Researcher: The target is a bacterial methylated-DNA--protein-cysteine methyltransferase: MKNTFYYETLIGKITISDNVTHITNLNFGEVHLEDSNIVETKLIKEAYNQLNEYFNKEREQFELPLSPQGTEFQLKVWSALREIPYGETCSYKDIAIKVGNEKASRAVGMANNRNPIAIFVPCHRVIGANGKLVGYAGGLDIKEKLLEMEKYNG

The starting binder is a nanobody: QLQLVESGGGLVQPGGSLRLSCEASGFTLSSAAMGWYRQAPGKQRELVAYIFISGTEIYADSVKGRFTISRDNAKNTVYLQMNSLRPEDTAIYYCAKYLTTPTESNQIYWGKGTPVTVSS

The predicted pose of the binder on its target:
């Protein structure tokens, strides 16, 4: 069973989905997921409440069970992203090294851009080695806003 | 320092009940989200029930209406009341705490587990 609900936030409309026990998706905009009930479950509401606290600078880490779906390589990349602390950034190469293939920076970038659970899996915290922002599913405006918010927490 | 100690497992007949306990130490229970997971032989460990700091409770579909998670902050203990037990509930049950500090990755701290066998 898959459940989906929509929220308006300071970064625009978002879509949050679960599989009953785990958050599976956070998408920018209103995204209609196949074979999903439109219902605000207790888990989705909890996820939104935590996200609100994050936007209000009251939360730096999320306490949510997550189950992103993807290839074995994608899962390794997304797991490594979750280890990047609030307010910090890593390069694509840093993540490639962490997942055991230092030559895989482009593949890391592709996996990063395919992240199904934006923000909760913090793909916005990965930037180019020169400090430049490169790609983001919600657009570079949102990526920049998230990074600025985390940098100036307080 | 951080410790989770499960108890209350055992052998029970189908349709029976068990109450699992998880006594926590090294942190304040009211300030942590807590869960129960289970792992049957040859299967992946799966979430059974979870209780957030907010008090929100979630359950796997396979246990909804039969299992109840709760906590007693005064005793620093989390419980799993398991009713109407079925053979497919046979597993090792683990108490779990999500680590929430900025210096720790999104790791789950696991207890040692308590075995539950549902068999006639």
């Amino acid at each position: 069973m898959k459940n989906t609900f929509y929220y308006e936030t300071l970064i625009g409309k978002i879509t949050i989905s679960d599989n009953v026990t785990h958050i599976t998706n956070l998408n920018f905009g209103e995204v209609h997921l196949e074979d999903s009930n439109i219902v605000e479950t207790k888990l989705i509401k909890e996820a939104y409440n935590q996200l609100n606290e994050y936007f209000n600078k009251e939360r730096e880490q999320f306490e949510l069970p997550l189950s992103p779906q993807g290839t074995e390589f994608q899962l390794k990349v997304w797991s490594a992203l979750r280890e990047i602390p609030y307010g910090e950034t890593c390069s694509y190469k840093d993540i490639a090294i962490k997942v055991g293939n230092e030559k895989a920076s482009r593949a890391v970038g592709m996996a990063n851009n395919r992240n199904p659970i934006a923000i909760f899996v913090p793909c916005h915290r990965v930037i180019g080695a020169n400090g430049k922002l490169v790609g983001y599913a919600g657009g570079l405006d949102i990526k920049e806003k998230l990074l600025e918010m985390e940098k100036y927490n307080g | 320092q951080l410790q989770l100690v499960e108890s209350g497992g055992g052998l029970v007949q189908p349709g029976g009940s068990l109450r699992l306990s998880c006594e926590a130490s090294g942190f304040t229970l009211s300030s942590a989200a807590m869960g129960w997971y289970r792992q049957a032989p040859g299967k992946q460990r799966e979430l059974v029930a979870y209780i957030f700091i907010s008090g929100t409770e979630i359950y796997a579909d396979s246990v909804k209406g039969r299992f109840t998670i709760s906590r007693d902050n005064a005793k620093n203990t989390v419980y799993l009341q398991m009713n109407s037990l079925r053979p497919e509930d046979t597993a090792i049950y683990y108490c779990a705490k999500y680590l929430t500090t900025p210096t720790e990755s999104n790791q789950i701290y696991w207890g040692k587990g308590t075995p539950v066998t549902v068999s006639s």

Where do they meet?

Modeller: The binder's CDR2 lies against the target's Lys42, Leu43 and Glu46, on a helix, and its loop residues Thr21, Leu64 and Pro65. CDR3 reaches target Glu63, Pro65, Arg82 and Glu83. All structures and outcomes here are predicted, not measured. Numbering is sequential along each chain, with no antibody scheme.

Researcher: Is binding preserved in the Thr56→Ser/Tyr59→Trp variant?

Modeller: No, predicted binding is greatly reduced. In CDR2, Thr56 rests against target Lys42 and hydrogen-bonds to Glu46, while binder Tyr59 grazes target Val20 and Thr21. The variant cannot be placed reliably, and either the lost methyl or the larger ring could be responsible.

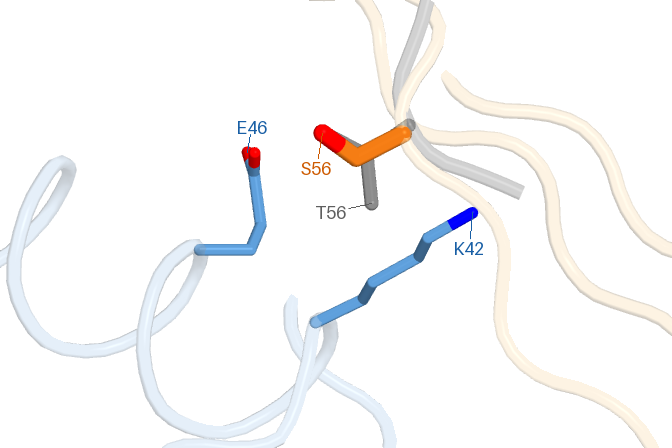
Thr56→Ser overlaid on the earlier pose, with the old side chain gray, the new one orange, and target Lys42 and Glu46 blue. Each close-up shows one of several predicted models, with close polar atoms joined by dashes; the text goes by what most predictions agree on, which may be fewer bonds.

Researcher: Suppose Ile58→Phe were introduced. What would happen to binding?

Modeller: It would probably weaken sharply. This CDR2 isoleucine fits among target Thr21, Lys42 and Leu43. No dependable pose emerges with phenylalanine, which is also hydrophobic but may be too bulky for that space.

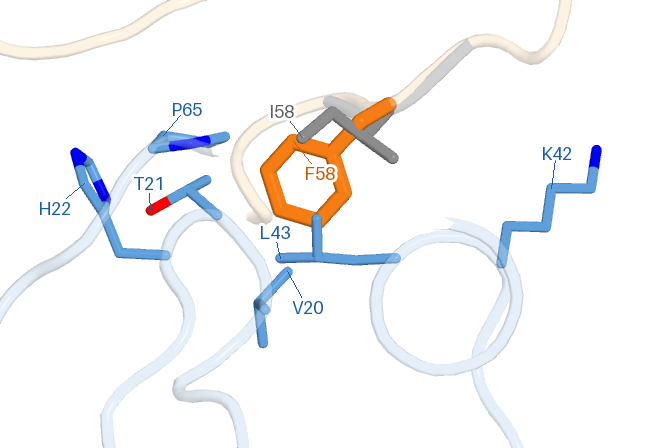
Ile58→Phe overlaid on the earlier pose, near target Thr21, Lys42 and Leu43.

Researcher: Following Ile58→Val/Asn106→Asp, how does the binder compare with the best design so far?

Modeller: It is predicted to bind far worse than that design, still the starting one, and its placement is uncertain. Valine shortens the side chain facing target Thr21, Lys42 and Leu43, while aspartate adds charge where CDR3 meets target Arg82. Their effects cannot be separated.

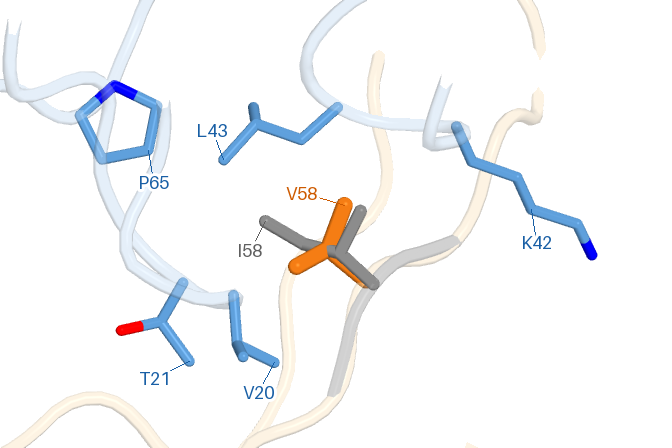
Ile58→Val overlaid on the earlier pose, near target Thr21, Lys42 and Leu43.

Researcher: Does Phe52→Val/Ser54→Asp weaken binding?

Modeller: Yes, severely in the prediction, leaving no clear pose. In CDR2, Phe52 covers target Leu43, Glu46, Leu64 and Pro65, and binder Ser54 hydrogen-bonds to that same Glu46. Valine may leave the patch underfilled, and aspartate could repel the glutamate.

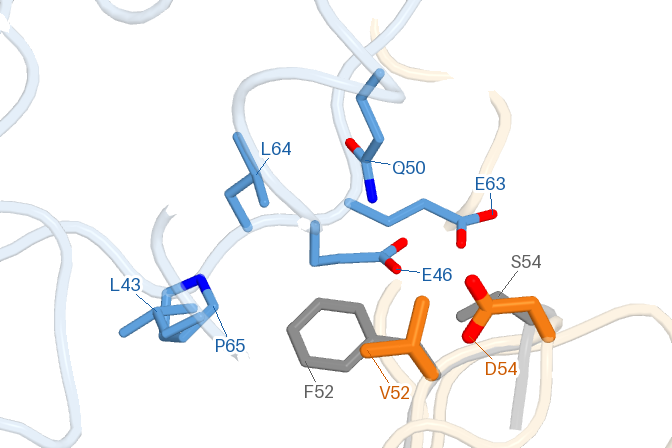
Phe52→Val/Ser54→Asp overlaid on the earlier pose, near target Leu43, Glu46, Leu64 and Pro65.

Researcher: How does Ile53→Arg/Gln107→Phe alter the interaction?

Modeller: The modelled interaction is greatly enhanced. In CDR2, Ile53 only brushes target Glu63, whereas arginine lies against it, despite the like charge of target Arg59 nearby. In CDR3, Gln107 has no lasting contact, whereas phenylalanine meets target Ser79 and Arg82. Binder Tyr98 also shifts from target Pro65 to Phe62 and Glu63, hydrogen-bonding to the Phe62 backbone. Either replacement could drive the gain, and both carry forward.

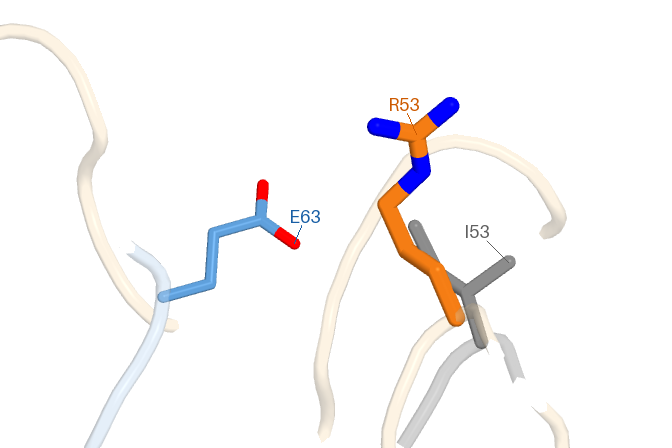
Ile53→Arg beside target Glu63.

Researcher: Does Phe52→Met leave that design's binding intact?

Modeller: No, it is predicted to impair binding badly. The ring's fit against target Leu43, Glu46, Leu64 and Pro65 gives way to an unresolved complex. Methionine is nonpolar but flexible, so hydrophobicity alone seems insufficient here.

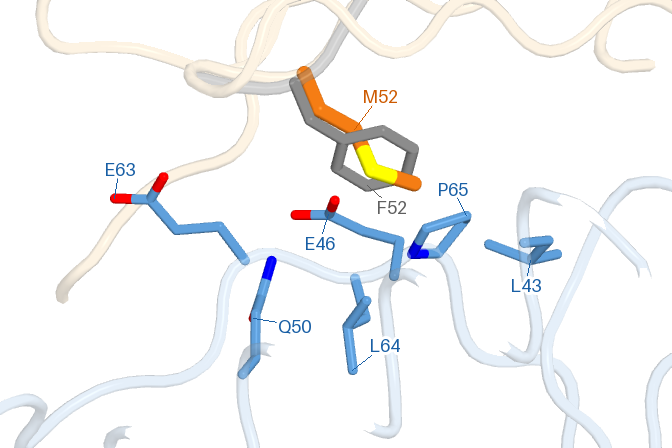
Phe52→Met among target Leu43, Glu46, Leu64 and Pro65.

Researcher: Is binding preserved in the Ser54→Gln variant?

Modeller: No, computed binding falls steeply. Serine hydrogen-bonds to target Glu46, which glutamine only skims. Binder Thr56 loses its own bond to that glutamate, and binder Ala33 and Arg53 lose their packing against target Glu63. The longer side chain may push its neighbours out of position.

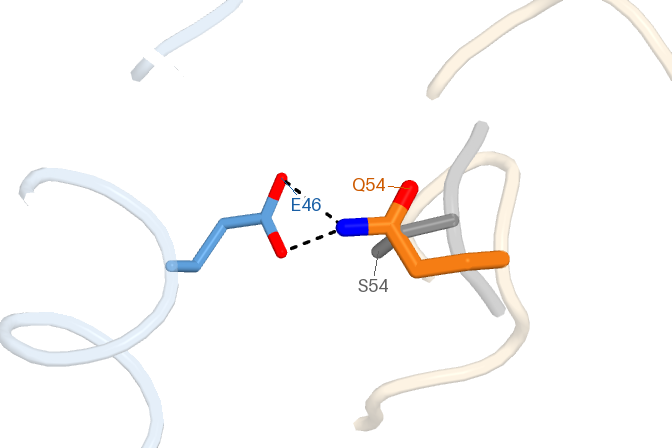
Ser54→Gln beside target Glu46.

Researcher: Suppose Phe52→Ile/Thr100→Asp were introduced. What would happen?

Modeller: Binding would probably weaken greatly, with no trustworthy pose. Isoleucine removes the ring from the patch around target Leu43. In CDR3, Thr100 hydrogen-bonds to target Gln61 and touches Glu63, which might repel an aspartate. Either replacement could do the damage.

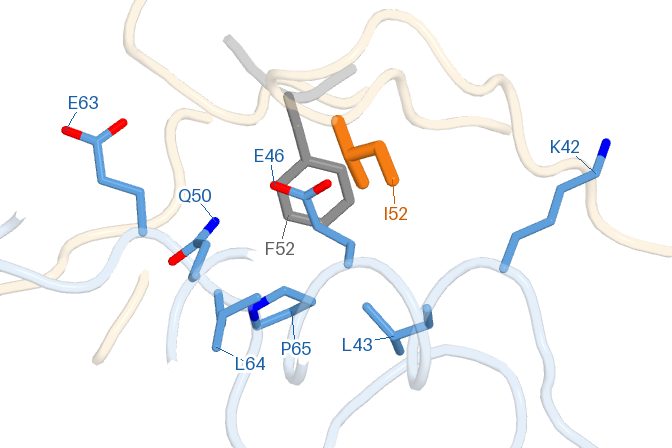
Phe52→Ile among target Leu43, Glu46, Leu64 and Pro65.

Researcher: Following Ser105→Gly, how does the binder compare with the best design so far?

Modeller: It is predicted to bind better, and the glycine is kept. This CDR3 serine hydrogen-bonds to target Glu83 through both side chain and backbone, and glycine retains only the backbone bond. The contacts don't explain the gain, though glycine may let the loop bend more comfortably.

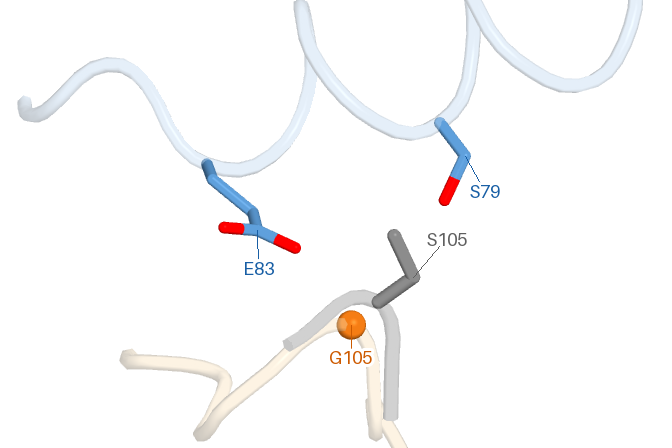
Ser105→Gly near target Ser79 and Glu83.

Researcher: Does Asn106→Gln weaken binding?

Modeller: Yes, it is expected to. Asn106 in CDR3 has no persistent partner in this design, while the longer glutamine hydrogen-bonds to the backbone of target Phe62. That new bond leaves the loss unexplained, unless reaching for it strains the loop.

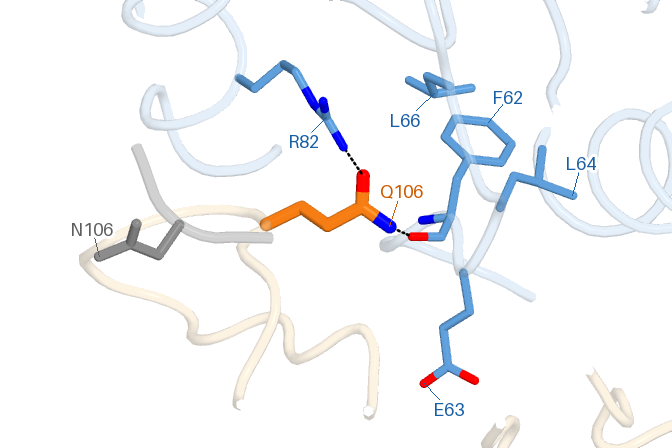
Asn106→Gln near target Phe62 and Arg82, with the old binder overlaid on the new pose.

Researcher: How does Phe107→Asp alter the interaction?

Modeller: It leaves predicted binding about the same. The ring leans on target Arg82, and aspartate keeps that contact while adding a salt bridge. Binder Pro102 also meets that arginine, and binder Tyr98 hydrogen-bonds to the backbone of target Leu64. These gains may simply offset losing the ring, and Phe107 stays.

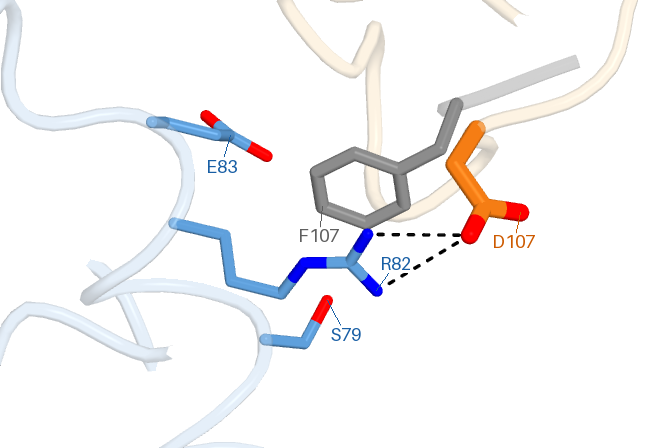
Phe107→Asp near target Ser79, Arg82 and Glu83.

Researcher: Does Arg53→Leu/Ser54→Gly leave binding intact?

Modeller: No, modelled binding is severely impaired, and the binder finds no convincing position. Leucine cannot form Arg53's salt bridge with target Glu63, and glycine lacks the hydroxyl that Ser54 offers target Glu46. Losing either polar link could account for it.

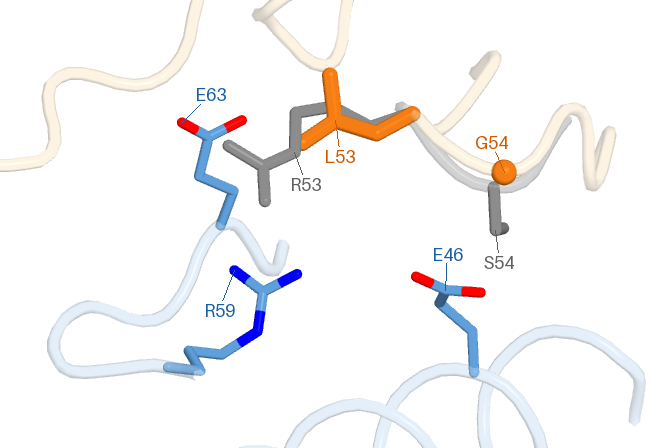
Arg53→Leu/Ser54→Gly near target Glu46, Arg59 and Glu63.

Researcher: Is binding preserved in the Phe52→His variant?

Modeller: No, it is predicted to drop sharply, without a reliable pose. Histidine keeps a flat ring, but a smaller, more polar one, which probably suits target Leu43, Leu64 and Pro65 less well than phenylalanine does.

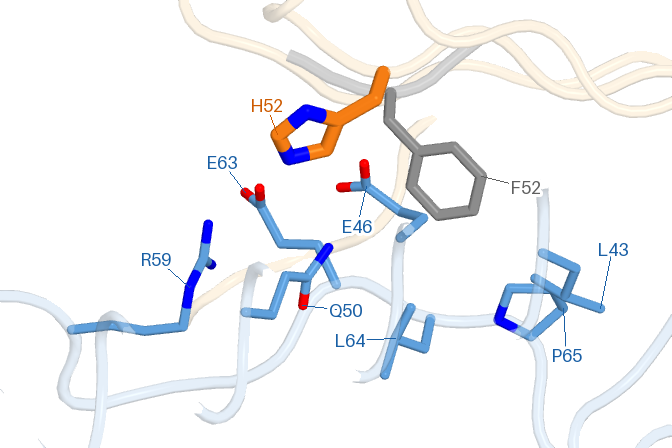
Phe52→His among target Leu43, Glu46, Leu64 and Pro65.

Researcher: Suppose Tyr98→Phe/Ile108→Tyr were introduced. What would happen?

Modeller: Binding would likely improve, and both CDR3 replacements carry forward. Phe98 stays against target Phe62 and Glu63 but gives up tyrosine's hydrogen bonds to the target's Phe62 backbone and Arg82. Binder Ile108 has no stable contact, and tyrosine there just grazes target Pro65. Those hydrogen bonds seem dispensable, but the contacts don't show which replacement helps.

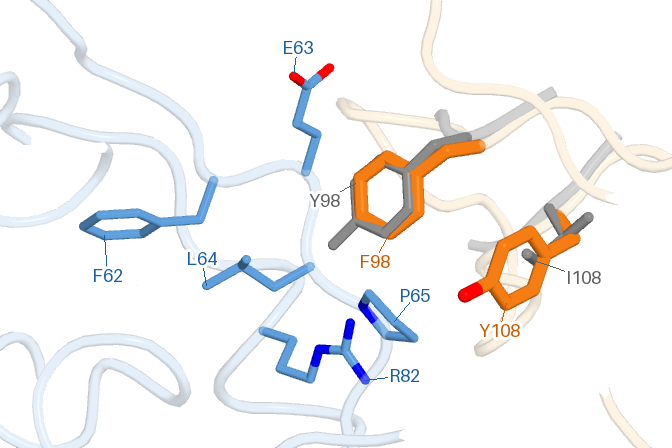
Tyr98→Phe/Ile108→Tyr near target Phe62, Glu63, Pro65 and Arg82.

Researcher: Following Thr100→Ser/Thr103→Asp, how does the binder compare with the best design so far?

Modeller: It is predicted to bind comparably, and neither CDR3 replacement is kept. Serine preserves Thr100's packing and hydrogen bond with target Gln61, suggesting that the hydroxyl is enough. Binder Thr103 hardly reaches target Glu83, so little seems lost when aspartate makes no regular contact.

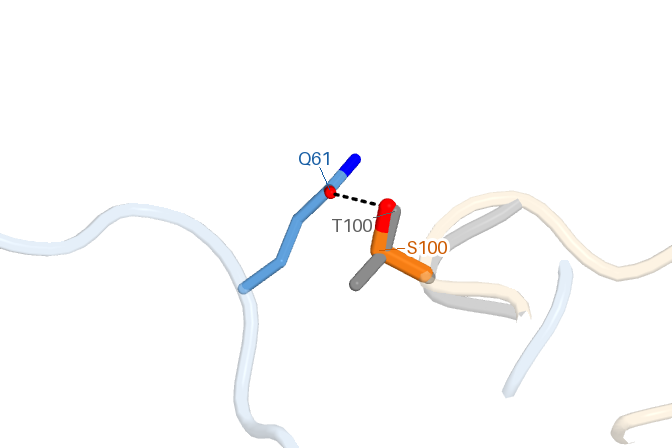
Thr100→Ser beside target Gln61.

Researcher: Does Phe52→Asp weaken binding?

Modeller: Yes, drastically in the prediction. Phe52 now contacts target Glu63 as well as Leu43, Glu46, Leu64 and Pro65, and the variant has no well-defined placement. A short, negative side chain is probably unwelcome among nonpolar residues and glutamates.

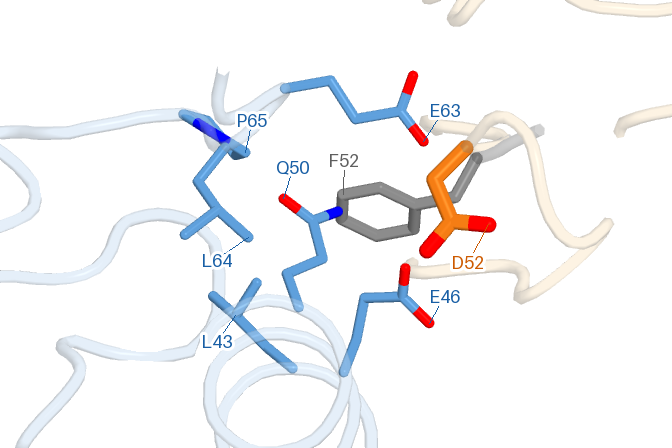
Phe52→Asp overlaid on the earlier pose, near target Leu43, Glu46, Glu63 and Leu64.

Researcher: How does Phe98→Ala/Phe107→Leu alter the interaction?

Modeller: The computed interaction is greatly diminished. Alanine loses the ring's contacts with target Phe62 and Glu63. Leucine still touches target Arg82 but not Ser79, and binder Pro102 parts from target Glu83. Since position 107 tolerates aspartate in an earlier variant, the loss at 98 is the likelier cause, though it isn't isolated.

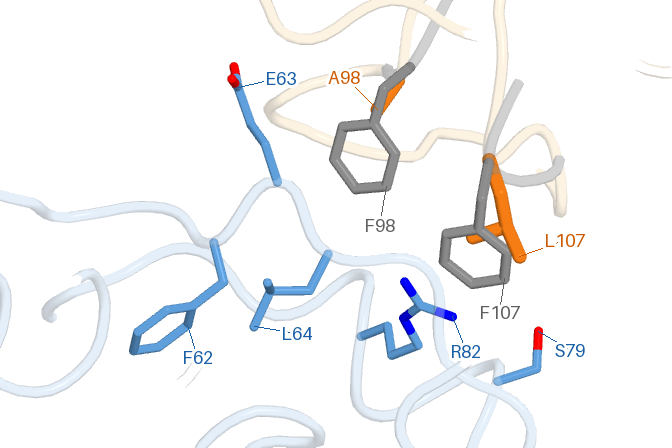
Phe98→Ala/Phe107→Leu near target Phe62, Glu63, Ser79 and Arg82.

Researcher: Does Phe52→Arg/Ser54→Glu leave binding intact?

Modeller: No, predicted binding is far poorer, and the pose changes. Both residues leave the site around target Glu46. Arginine meets target Gly87 and hydrogen-bonds to the backbone of Glu150, while glutamate lightly touches target Lys151 and Gly154. The original site probably cannot accommodate this charged pair.

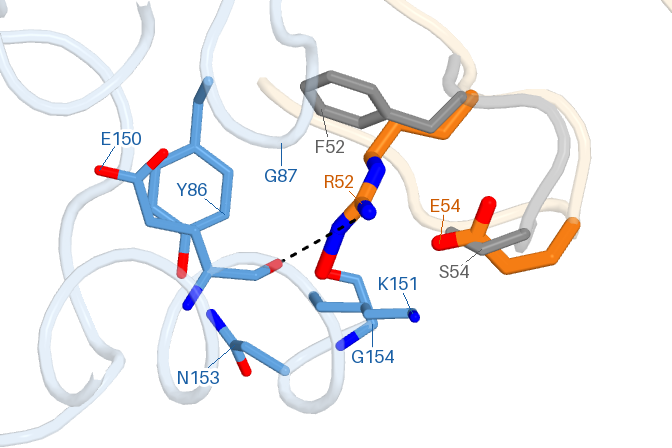
Phe52→Arg/Ser54→Glu near target Gly87, Glu150, Lys151 and Gly154, with the old binder overlaid on the new pose.

Researcher: Which design is best overall?

Modeller: The one carrying Ile53→Arg/Tyr98→Phe/Ser105→Gly/Gln107→Phe/Ile108→Tyr. Its interface is confidently modelled, and it is predicted to bind far better than the start: QLQLVESGGGLVQPGGSLRLSCEASGFTLSSAAMGWYRQAPGKQRELVAYIFRSGTEIYADSVKGRFTISRDNAKNTVYLQMNSLRPEDTAIYYCAKFLTTPTEGNFYYWGKGTPVTVSS

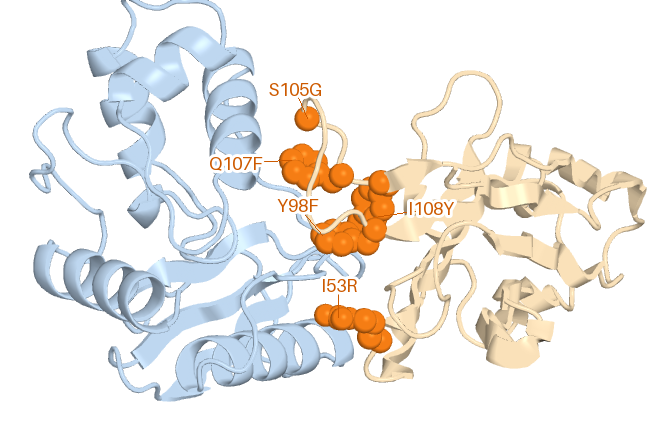
The final complex, with the target pale blue, the binder pale orange and the side chains that differ from the start as orange spheres.

Researcher: What does this target want from a binder?

Modeller: The predictions favor a closely fitted CDR2. That means phenylalanine at 52 over target Leu43, Leu64 and Pro65, and isoleucine at 58 against target Thr21, Lys42 and Leu43. Small hydroxyl side chains at 54 and 56 hydrogen-bond to target Glu46, and arginine at 53 pairs with target Glu63, though positions 53 and 56 never change alone.

In CDR3, they favor a ring at 98 against target Phe62 and Glu63, a hydroxyl at 100 for target Gln61, and glycine at 105 beside target Glu83. Position 107 can meet target Arg82 with either phenylalanine or aspartate.

They argue against swapping binder Phe52 even for methionine or histidine, putting phenylalanine at 58, or lengthening 54 or 106 to glutamine. An extra hydrogen bond in CDR3 is not, by itself, a reason to expect tighter binding.